Mutating an antibody Fv against a methylamine utilization protein

The target was the methylamine utilization protein of Candidatus Rokubacteria bacterium: MTERIARLAALVPFGLLGLLQPAAAQDCKTTHEVEITFQGARGFKPRELHVRVGDCVRWVNETHIEHSAVAVDRSFHTGTLMPGSANVIKFDTPGDVPYTCGPHPPMVGKIVVEP

The starting antibody Fv was: VH: EVQLVQSGAEVKKPGASVKVSCKASGYSFLNYPLYWVRQAPGQGLEWIGEIMPVEDKTNFNEKFKSRATLTVDTSTSTAYLELSSLRSEDTAVYYCARLNGPIYWGQGTLVTVSS VL: DIQMTQSPSSLSASVGDRVTITCKASQNIGSFLAWFQQKPGKAPKGLIRSASSLLSGVPSRFSGSGSGTDFTLTISSLQPEDFATYYCQQSLSTVTTFGQGTKVEIK

Folding the sequences together gives this model.
Amino acid sequence: MTERIARLAALVPFGLLGLLQPAAAQDCKTTHEVEITFQGARGFKPRELHVRVGDCVRWVNETHIEHSAVAVDRSFHTGTLMPGSANVIKFDTPGDVPYTCGPHPPMVGKIVVEP
Amino acid sequence: EVQLVQSGAEVKKPGASVKVSCKASGYSFLNYPLYWVRQAPGQGLEWIGEIMPVEDKTNFNEKFKSRATLTVDTSTSTAYLELSSLRSEDTAVYYCARLNGPIYWGQGTLVTVSS
Amino acid sequence: DIQMTQSPSSLSASVGDRVTITCKASQNIGSFLAWFQQKPGKAPKGLIRSASSLLSGVPSRFSGSGSGTDFTLTISSLQPEDFATYYCQQSLSTVTTFGQGTKVEIK
Repeated sequence: MTERIARLAALVPFGLLGLLQPAAAQDCKTTHEVEITFQGARGFKPRELHVRVGDCVRWVNETHIEHSAVAVDRSFHTGTLMPGSANVIKFDTPGDVPYTCGPHPPMVGKIVVEP
Repeated sequence: EVQLVQSGAEVKKPGASVKVSCKASGYSFLNYPLYWVRQAPGQGLEWIGEIMPVEDKTNFNEKFKSRATLTVDTSTSTAYLELSSLRSEDTAVYYCARLNGPIYWGQGTLVTVSS
Repeated sequence: DIQMTQSPSSLSASVGDRVTITCKASQNIGSFLAWFQQKPGKAPKGLIRSASSLLSGVPSRFSGSGSGTDFTLTISSLQPEDFATYYCQQSLSTVTTFGQGTKVEIK
């Protein structure tokens, strides 16, 4: 189903998503994807994602409401993800990075960054 | 390459204000917080506050909250610290930094407050 | 606010020594702790995040351990370039706090 990725790429909004585009400031080795599928504790898929230093993660909002991914230690914030939109965060530091959804704190996930 | 480049040294009289700039490059400016930290001569590190550019949201050390203002200009990827009602004990090197994830420090800005 | 207390405030050591610096948090901070090195006249440099995760380019003689309230930075074999002041920092709270620093001096 390329529609999810193609729609998000095609739906890169004229305004704020242009400011969220990773290419202006980031150089990703590999880009991994987390889907946001519903409002609930397991709404991030996968909930735990393993990446390597220099990789990026793309959060894709497949729901009809606003979401975000925000590190518990505030080390990153995707910004508000409108329905159908996405943003990319680069991970350059090894370690565990737990995160939540800003509007929906019970939604949790974790990025595990390996050397 | 991530860089945080700060404005030059300042000499101020008591009661004046100072505005220190921090121009960021090499990363997605909106998606990561910037921290302001100062260090008086011979002293340790003292946190002033943080700003999350995507939300334009600030958190302050209560000690500085009444005198400090943190702002960003997203079009230039530049953060600002303004400290008002300066006293001699505000003499310090002021740093901008990314903390809690990848760690980057600006080169520091010496602010000297003397009569 | 979460108070961070470092011990010792200073120490003297020789090249090749094993150096241990501790940091105690006033409440449980999990593993939300970083270590920094600072040389005179320079900006701080990150060493470790998340209590034990070594940052890129940091020599393997540096290691961090601990969780909860008690944390340790260890330099397994001190080198001439390691004479500096070391700080811990907690990142759990929105009010960021640093330890007071530990100066490592040549004996």

The site centred on the target loop from V72 to G79, which offered the charges of D73 and R74, the rings of F76 and H77, and accessible backbone. Beside it lay target N87 to P98, two stretches of strand joined by a loop. Numbering is sequential along each chain. Every structure and effect reported here rests on computation rather than measurement.

Round 1 combined heavy-chain G26A with light-chain R49H/S93Y. Against the running best, the starting design, it lost heavily on predicted affinity. Light-chain R49, a framework residue, had formed a salt bridge with target D73 and a hydrogen bond to the P94 backbone. A shorter, mostly neutral histidine would probably struggle to do both, but the variant could not be placed reliably, so the cause stayed uncertain.

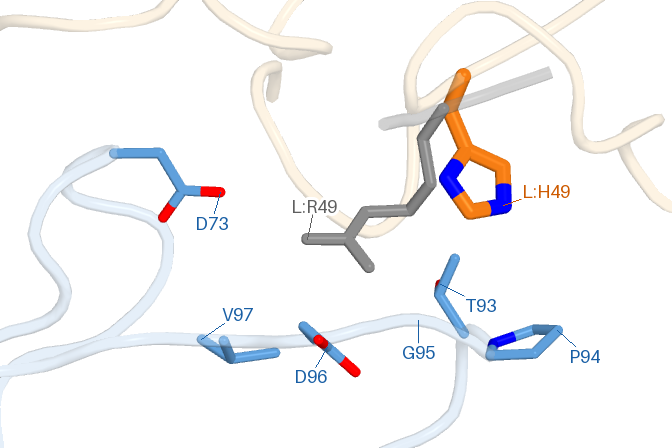
Light-chain R49H near target D73 and T93 to V97, with the old side chain gray, the new one orange and target residues blue. Throughout, dashed lines are the polar contacts of just the one model drawn; the discussion ignores those that don't recur across predictions.

Round 2 tried heavy-chain Y32D/M52W/N100K with light-chain S50R, and the prediction flagged a large affinity loss. No trustworthy binding geometry emerged. Heavy-chain Y32 had lain against target F76 and I89, and aspartate would put a charge on that hydrophobic patch, one plausible cause among the four mutations.

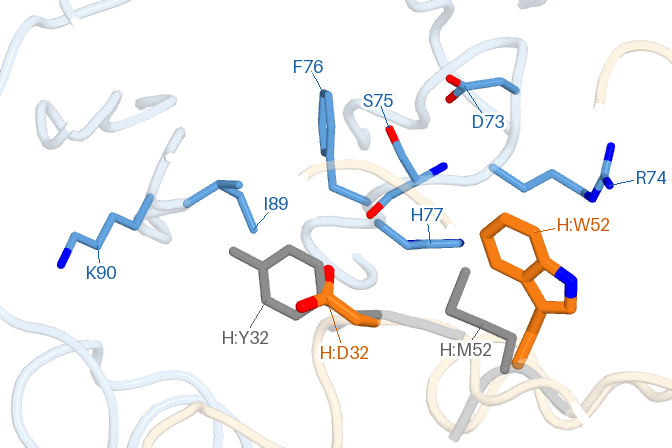
Heavy-chain M52W and Y32D, laid onto the earlier design's pose, with target D73 to H77, I89 and K90.

Round 3 paired heavy-chain M52F with light-chain T94P. One would expect this variant to bind more weakly than the running best. The methionine had rested on target H77 and the threonine on target R74. Stiffer replacements may have fitted that loop poorly, though their contacts could not be modelled with confidence.

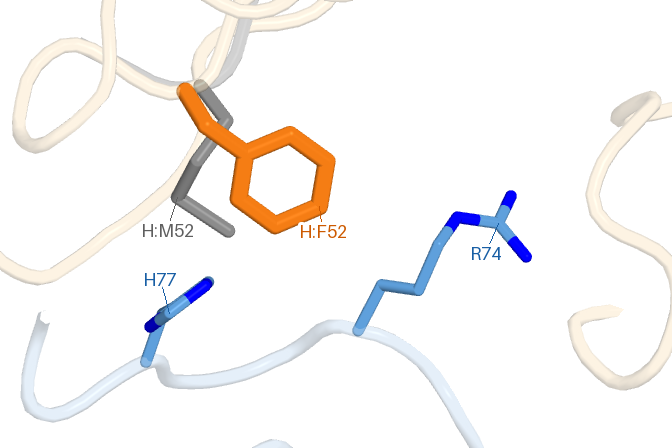
Heavy-chain M52F beside target R74 and H77.

Round 4 made heavy-chain Y27Q/V54M/N100Q and light-chain T94V. The predicted affinity trailed far behind that of the running best. Heavy-chain N100, in CDR-H3, had hydrogen-bonded to the backbone of target D73, and glutamine's extra methylene might have misplaced the amide. Without a dependable complex, that remained a guess.

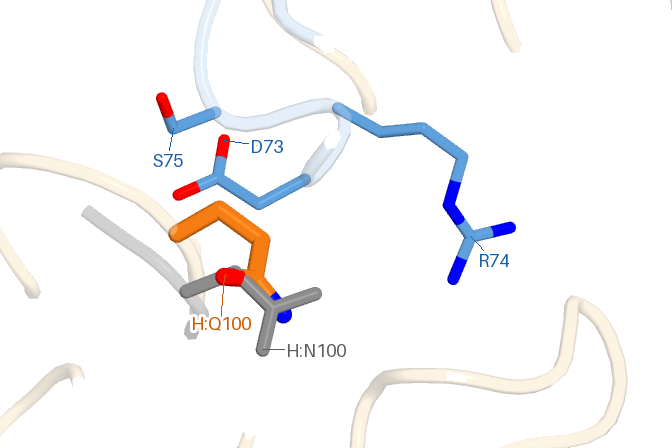
Heavy-chain N100Q beside target D73, R74 and S75.

Round 5 introduced heavy-chain V54I/L99A. Against the running best it won by a wide margin on predicted affinity, and both mutations were carried forward. In CDR-H2, isoleucine covered target H77 and G79 as valine had, and neither residue at heavy-chain 99 made steady contact. Nearby, heavy-chain P102 gained packing against target D92 and T93, and heavy-chain N100 moved its packing from target D73 to S75. The smaller alanine may have let CDR-H3 settle differently, but neither mutation was tested alone.

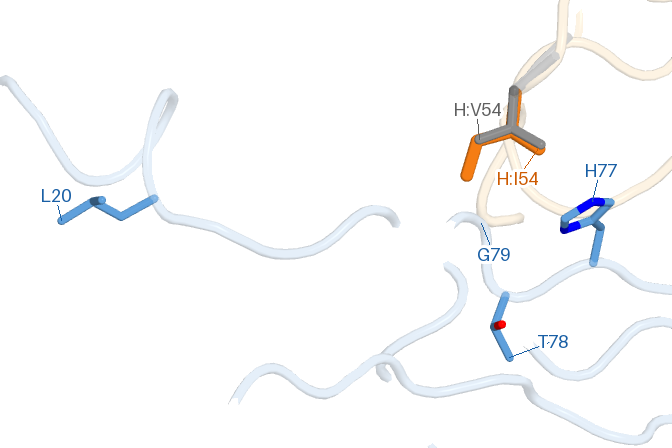
Heavy-chain V54I with target L20, H77, T78 and G79.

Round 6 brought heavy-chain S28T/I54V/G101E and light-chain V95P. The calculation pointed to a large affinity gain, making this the running best. Heavy-chain E101 hydrogen-bonded to target T93, which glycine had only grazed, and heavy-chain T28 brushed target A24 and Q26. The unchanged heavy-chain N31 added hydrogen bonds to target N87 and the T78 backbone. Light-chain P95 made no steady contact, so any effect was presumably through loop shape. The returning valine kept the same partners, suggesting that isoleucine was not essential.

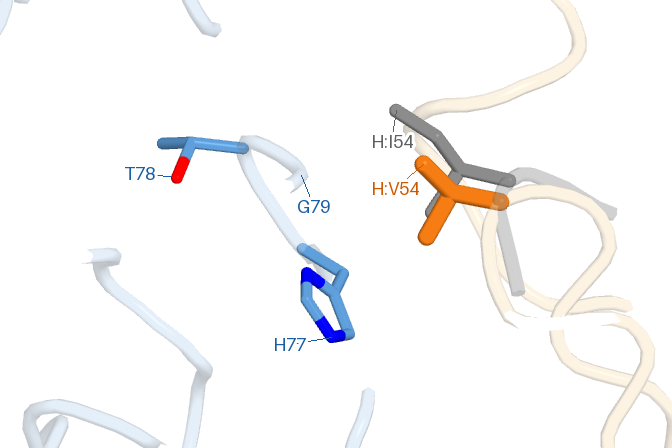
Heavy-chain I54V with target H77, T78 and G79.

Round 7 made heavy-chain P33G/V54I/E101G. One would expect tighter binding than with the running best, and all three were kept. In CDR-H1, proline had leaned on target R74 and F76, whereas glycine formed a backbone-to-backbone hydrogen bond with target S75. Proline lacks an amide hydrogen and restricts the chain, so its removal plausibly allowed that pairing. Heavy-chain M52 also gained packing on target F76 and H77. The set came out ahead despite giving up the glutamate's bond to target T93 and the recent bonds from heavy-chain N31.

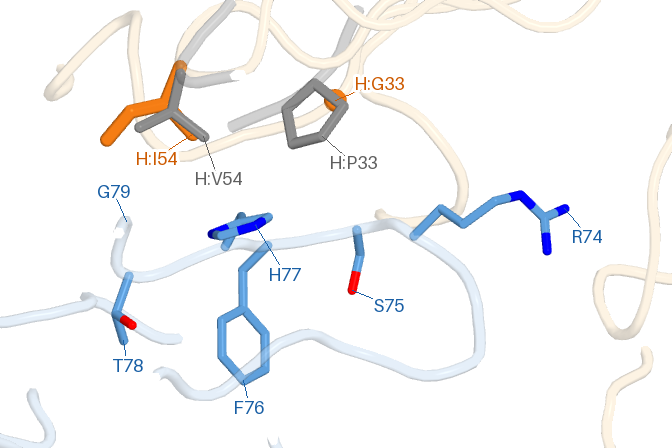
Heavy-chain P33G and V54I along target R74 to G79.

Round 8 combined heavy-chain M52F/I103D with light-chain G30Y/S93A. The computed affinity fell far short of the running best's. The phenylalanine touched target R74 and H77, where methionine had touched F76 and H77, and the aspartate lost isoleucine's faint contact with target D92 and T93. The whole Fv shifted, and heavy-chain Y32 came off target F76 and I89, probably a costly loss of hydrophobic packing.

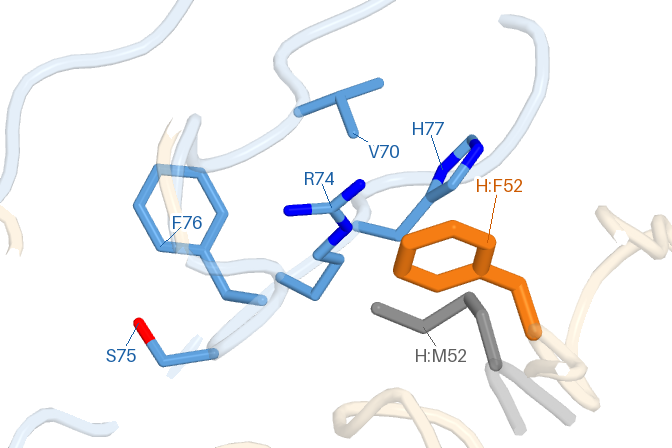
Heavy-chain M52F with target V70 and R74 to H77.

Round 9 tried heavy-chain M52Q/E55S with light-chain F32L/S53Y. Against the running best, it lost on predicted affinity. Light-chain Y53 reached beyond target P94 to G95 and D96, and heavy-chain Q52 bonded to the target R74 backbone. However, both heavy-chain positions let go of target H77, and light-chain L32 kept target P98 but lost V72 and D73. New contacts apparently did not repay those surrendered on the central loop.

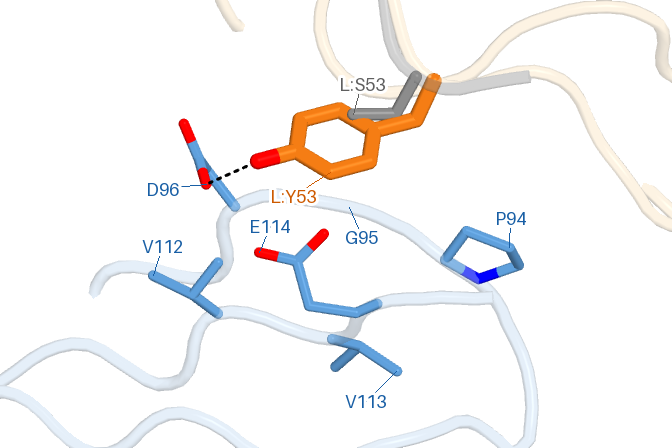
Light-chain S53Y with target P94 to D96 and V112 to E114.

Round 10 made heavy-chain T28N/G33P/I54V and light-chain G30L, and was flagged for a predicted affinity loss. The asparagine lost threonine's hydrogen bond to target Q26. With proline back, the backbone bond to target S75 disappeared, as did the packing of heavy-chain M52 on target F76 and H77. This mirrored round 7 and supported the glycine and isoleucine together, without separating them.

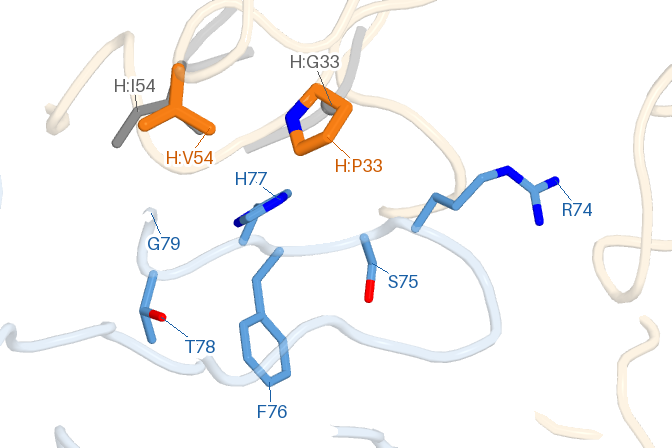
Heavy-chain G33P and I54V along target R74 to G79.

Round 11 joined heavy-chain N100F to light-chain F32Y/L92T/S93A. One would expect much weaker binding than with the running best. Heavy-chain F100 still touched target D73 but had no side-chain amide to bond with its backbone. Light-chain Y32 lost contact with that same aspartate, and light-chain T92 lost the backbone hydrogen bond to target R74. The hold on this charged pair seemed to loosen from several sides.

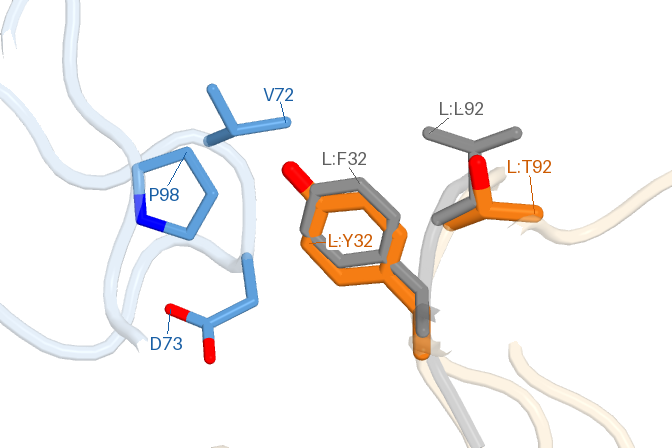
Light-chain F32Y and L92T with target V72, D73 and P98.

Round 12 introduced heavy-chain T28S/G101H and light-chain T94W. The modelled affinity trailed that of the running best. Serine, despite its hydroxyl, did not keep the bond to target Q26, while tryptophan lay against target R74 as threonine had. Histidine settled against target S75 and may have crowded out the backbone bond from heavy-chain G33, which vanished.

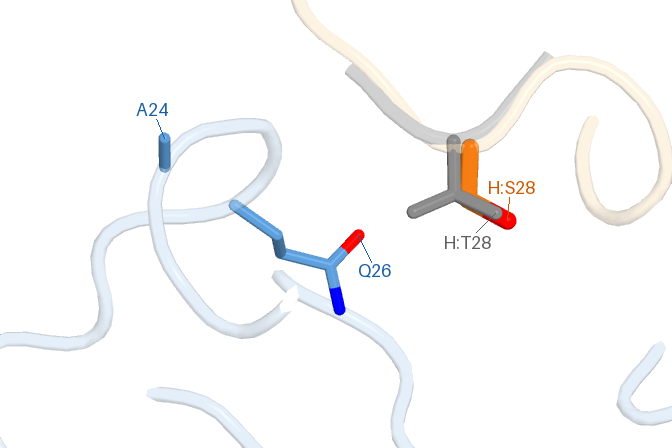
Heavy-chain T28S near target A24 and Q26.

Round 13 combined heavy-chain Y27N/T28H/Y32W with light-chain S93K. Against the running best, it lost badly on predicted affinity. The asparagine gained contact with target A25, and the histidine traded target Q26 for K90. Tryptophan kept target F76 and I89 and added S75 and F91, but lacked tyrosine's bond to the K90 backbone. Heavy-chain N100 and Y104 also lost their bonds to target D73 and D92, so broader packing seemed a poor exchange for hydrogen bonds.

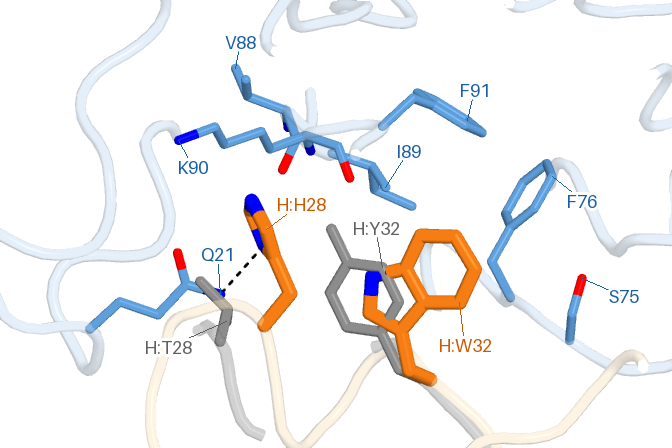
Heavy-chain Y32W and T28H with target S75, F76 and V88 to F91.

Round 14 tried heavy-chain Y27F/Y32L with light-chain F32T, and the prediction signalled a large affinity loss. Heavy-chain L32 retained target F76 but reached neither I89 nor the K90 backbone. Light-chain T32 made no steady contact where phenylalanine had spanned target V72, D73 and P98. Both replacements were probably too small for the surfaces the rings had covered.

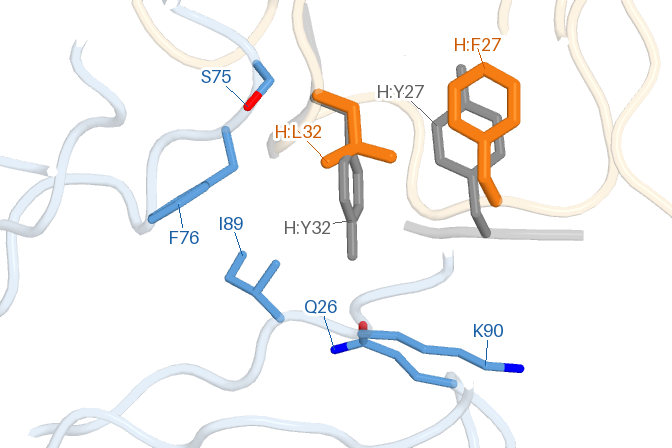
Heavy-chain Y32L and Y27F with target Q26, S75, F76, I89 and K90.

Round 15 paired heavy-chain Y27L with light-chain S56L. One would expect it to bind more weakly than the running best. Light-chain L56 packed against target V53 and P115, where serine had only skimmed the surface. Heavy-chain 27 had no steady contact before or after, yet heavy-chain T28 lost its bond to target Q26 and heavy-chain Y32 left target F76. The replaced tyrosine may have supported the shape of CDR-H1.

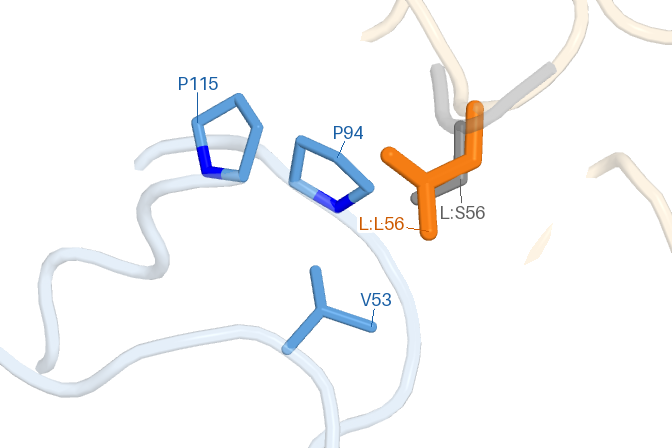
Light-chain S56L with target V53, P94 and P115.

Round 16 made heavy-chain N31F/G33V. The predicted affinity lay far below that of the running best. Both positions kept their backbone pairing with target H77 and S75, and both gained packing. Phenylalanine, however, could not make asparagine's side-chain bond to the target H77 backbone, and light-chain R49 lost its bond to target S75. Those losses or the added bulk could have been responsible.

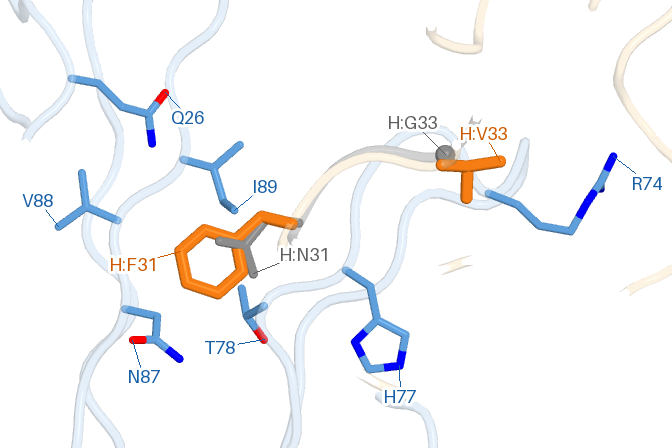
Heavy-chain N31F and G33V with target R74, H77, T78 and N87 to I89.

The best design overall came from round 7 and was predicted to bind far better than the start. It carried heavy-chain S28T/P33G/V54I/L99A and light-chain V95P: VH: EVQLVQSGAEVKKPGASVKVSCKASGYTFLNYGLYWVRQAPGQGLEWIGEIMPIEDKTNFNEKFKSRATLTVDTSTSTAYLELSSLRSEDTAVYYCARANGPIYWGQGTLVTVSS VL: DIQMTQSPSSLSASVGDRVTITCKASQNIGSFLAWFQQKPGKAPKGLIRSASSLLSGVPSRFSGSGSGTDFTLTISSLQPEDFATYYCQQSLSTPTTFGQGTKVEIK

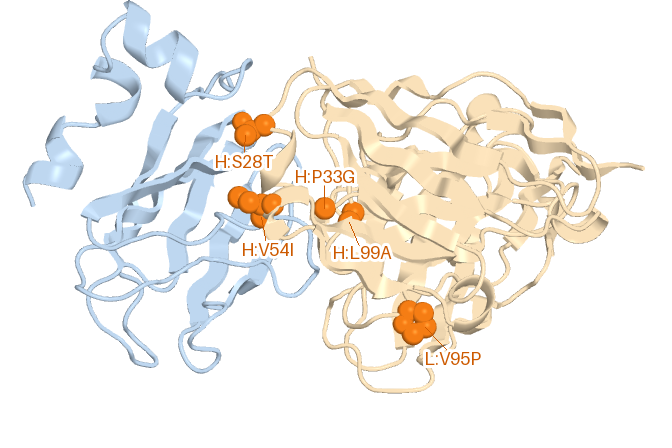
The final complex, with the target pale blue, the binder pale orange and side chains that differ from the start as orange spheres.

Mutations always came in groups, so preferences at single positions remained inferences. The predictions favored a binder that hydrogen-bonded to the target's backbone, through asparagines at heavy-chain 31 and 100 and glycine at heavy-chain 33. They favored two particular rings: heavy-chain Y32 on target F76 and I89, with its bond to K90, and light-chain F32 across target V72, D73 and P98. Around target H77 they favored the nonaromatic hydrophobes of heavy-chain M52 and I54, alongside E55. Opposite charges met the central loop, light-chain R49 at target D73 and heavy-chain E50, which was never varied, at target R74. Heavy-chain T28 reached target Q26, while heavy-chain A99 and light-chain P95 may have helped indirectly. The predictions disfavored proline at heavy-chain 33, aromatics at heavy-chain 52, resizing either ring, and extra packing bought at the expense of established hydrogen bonds.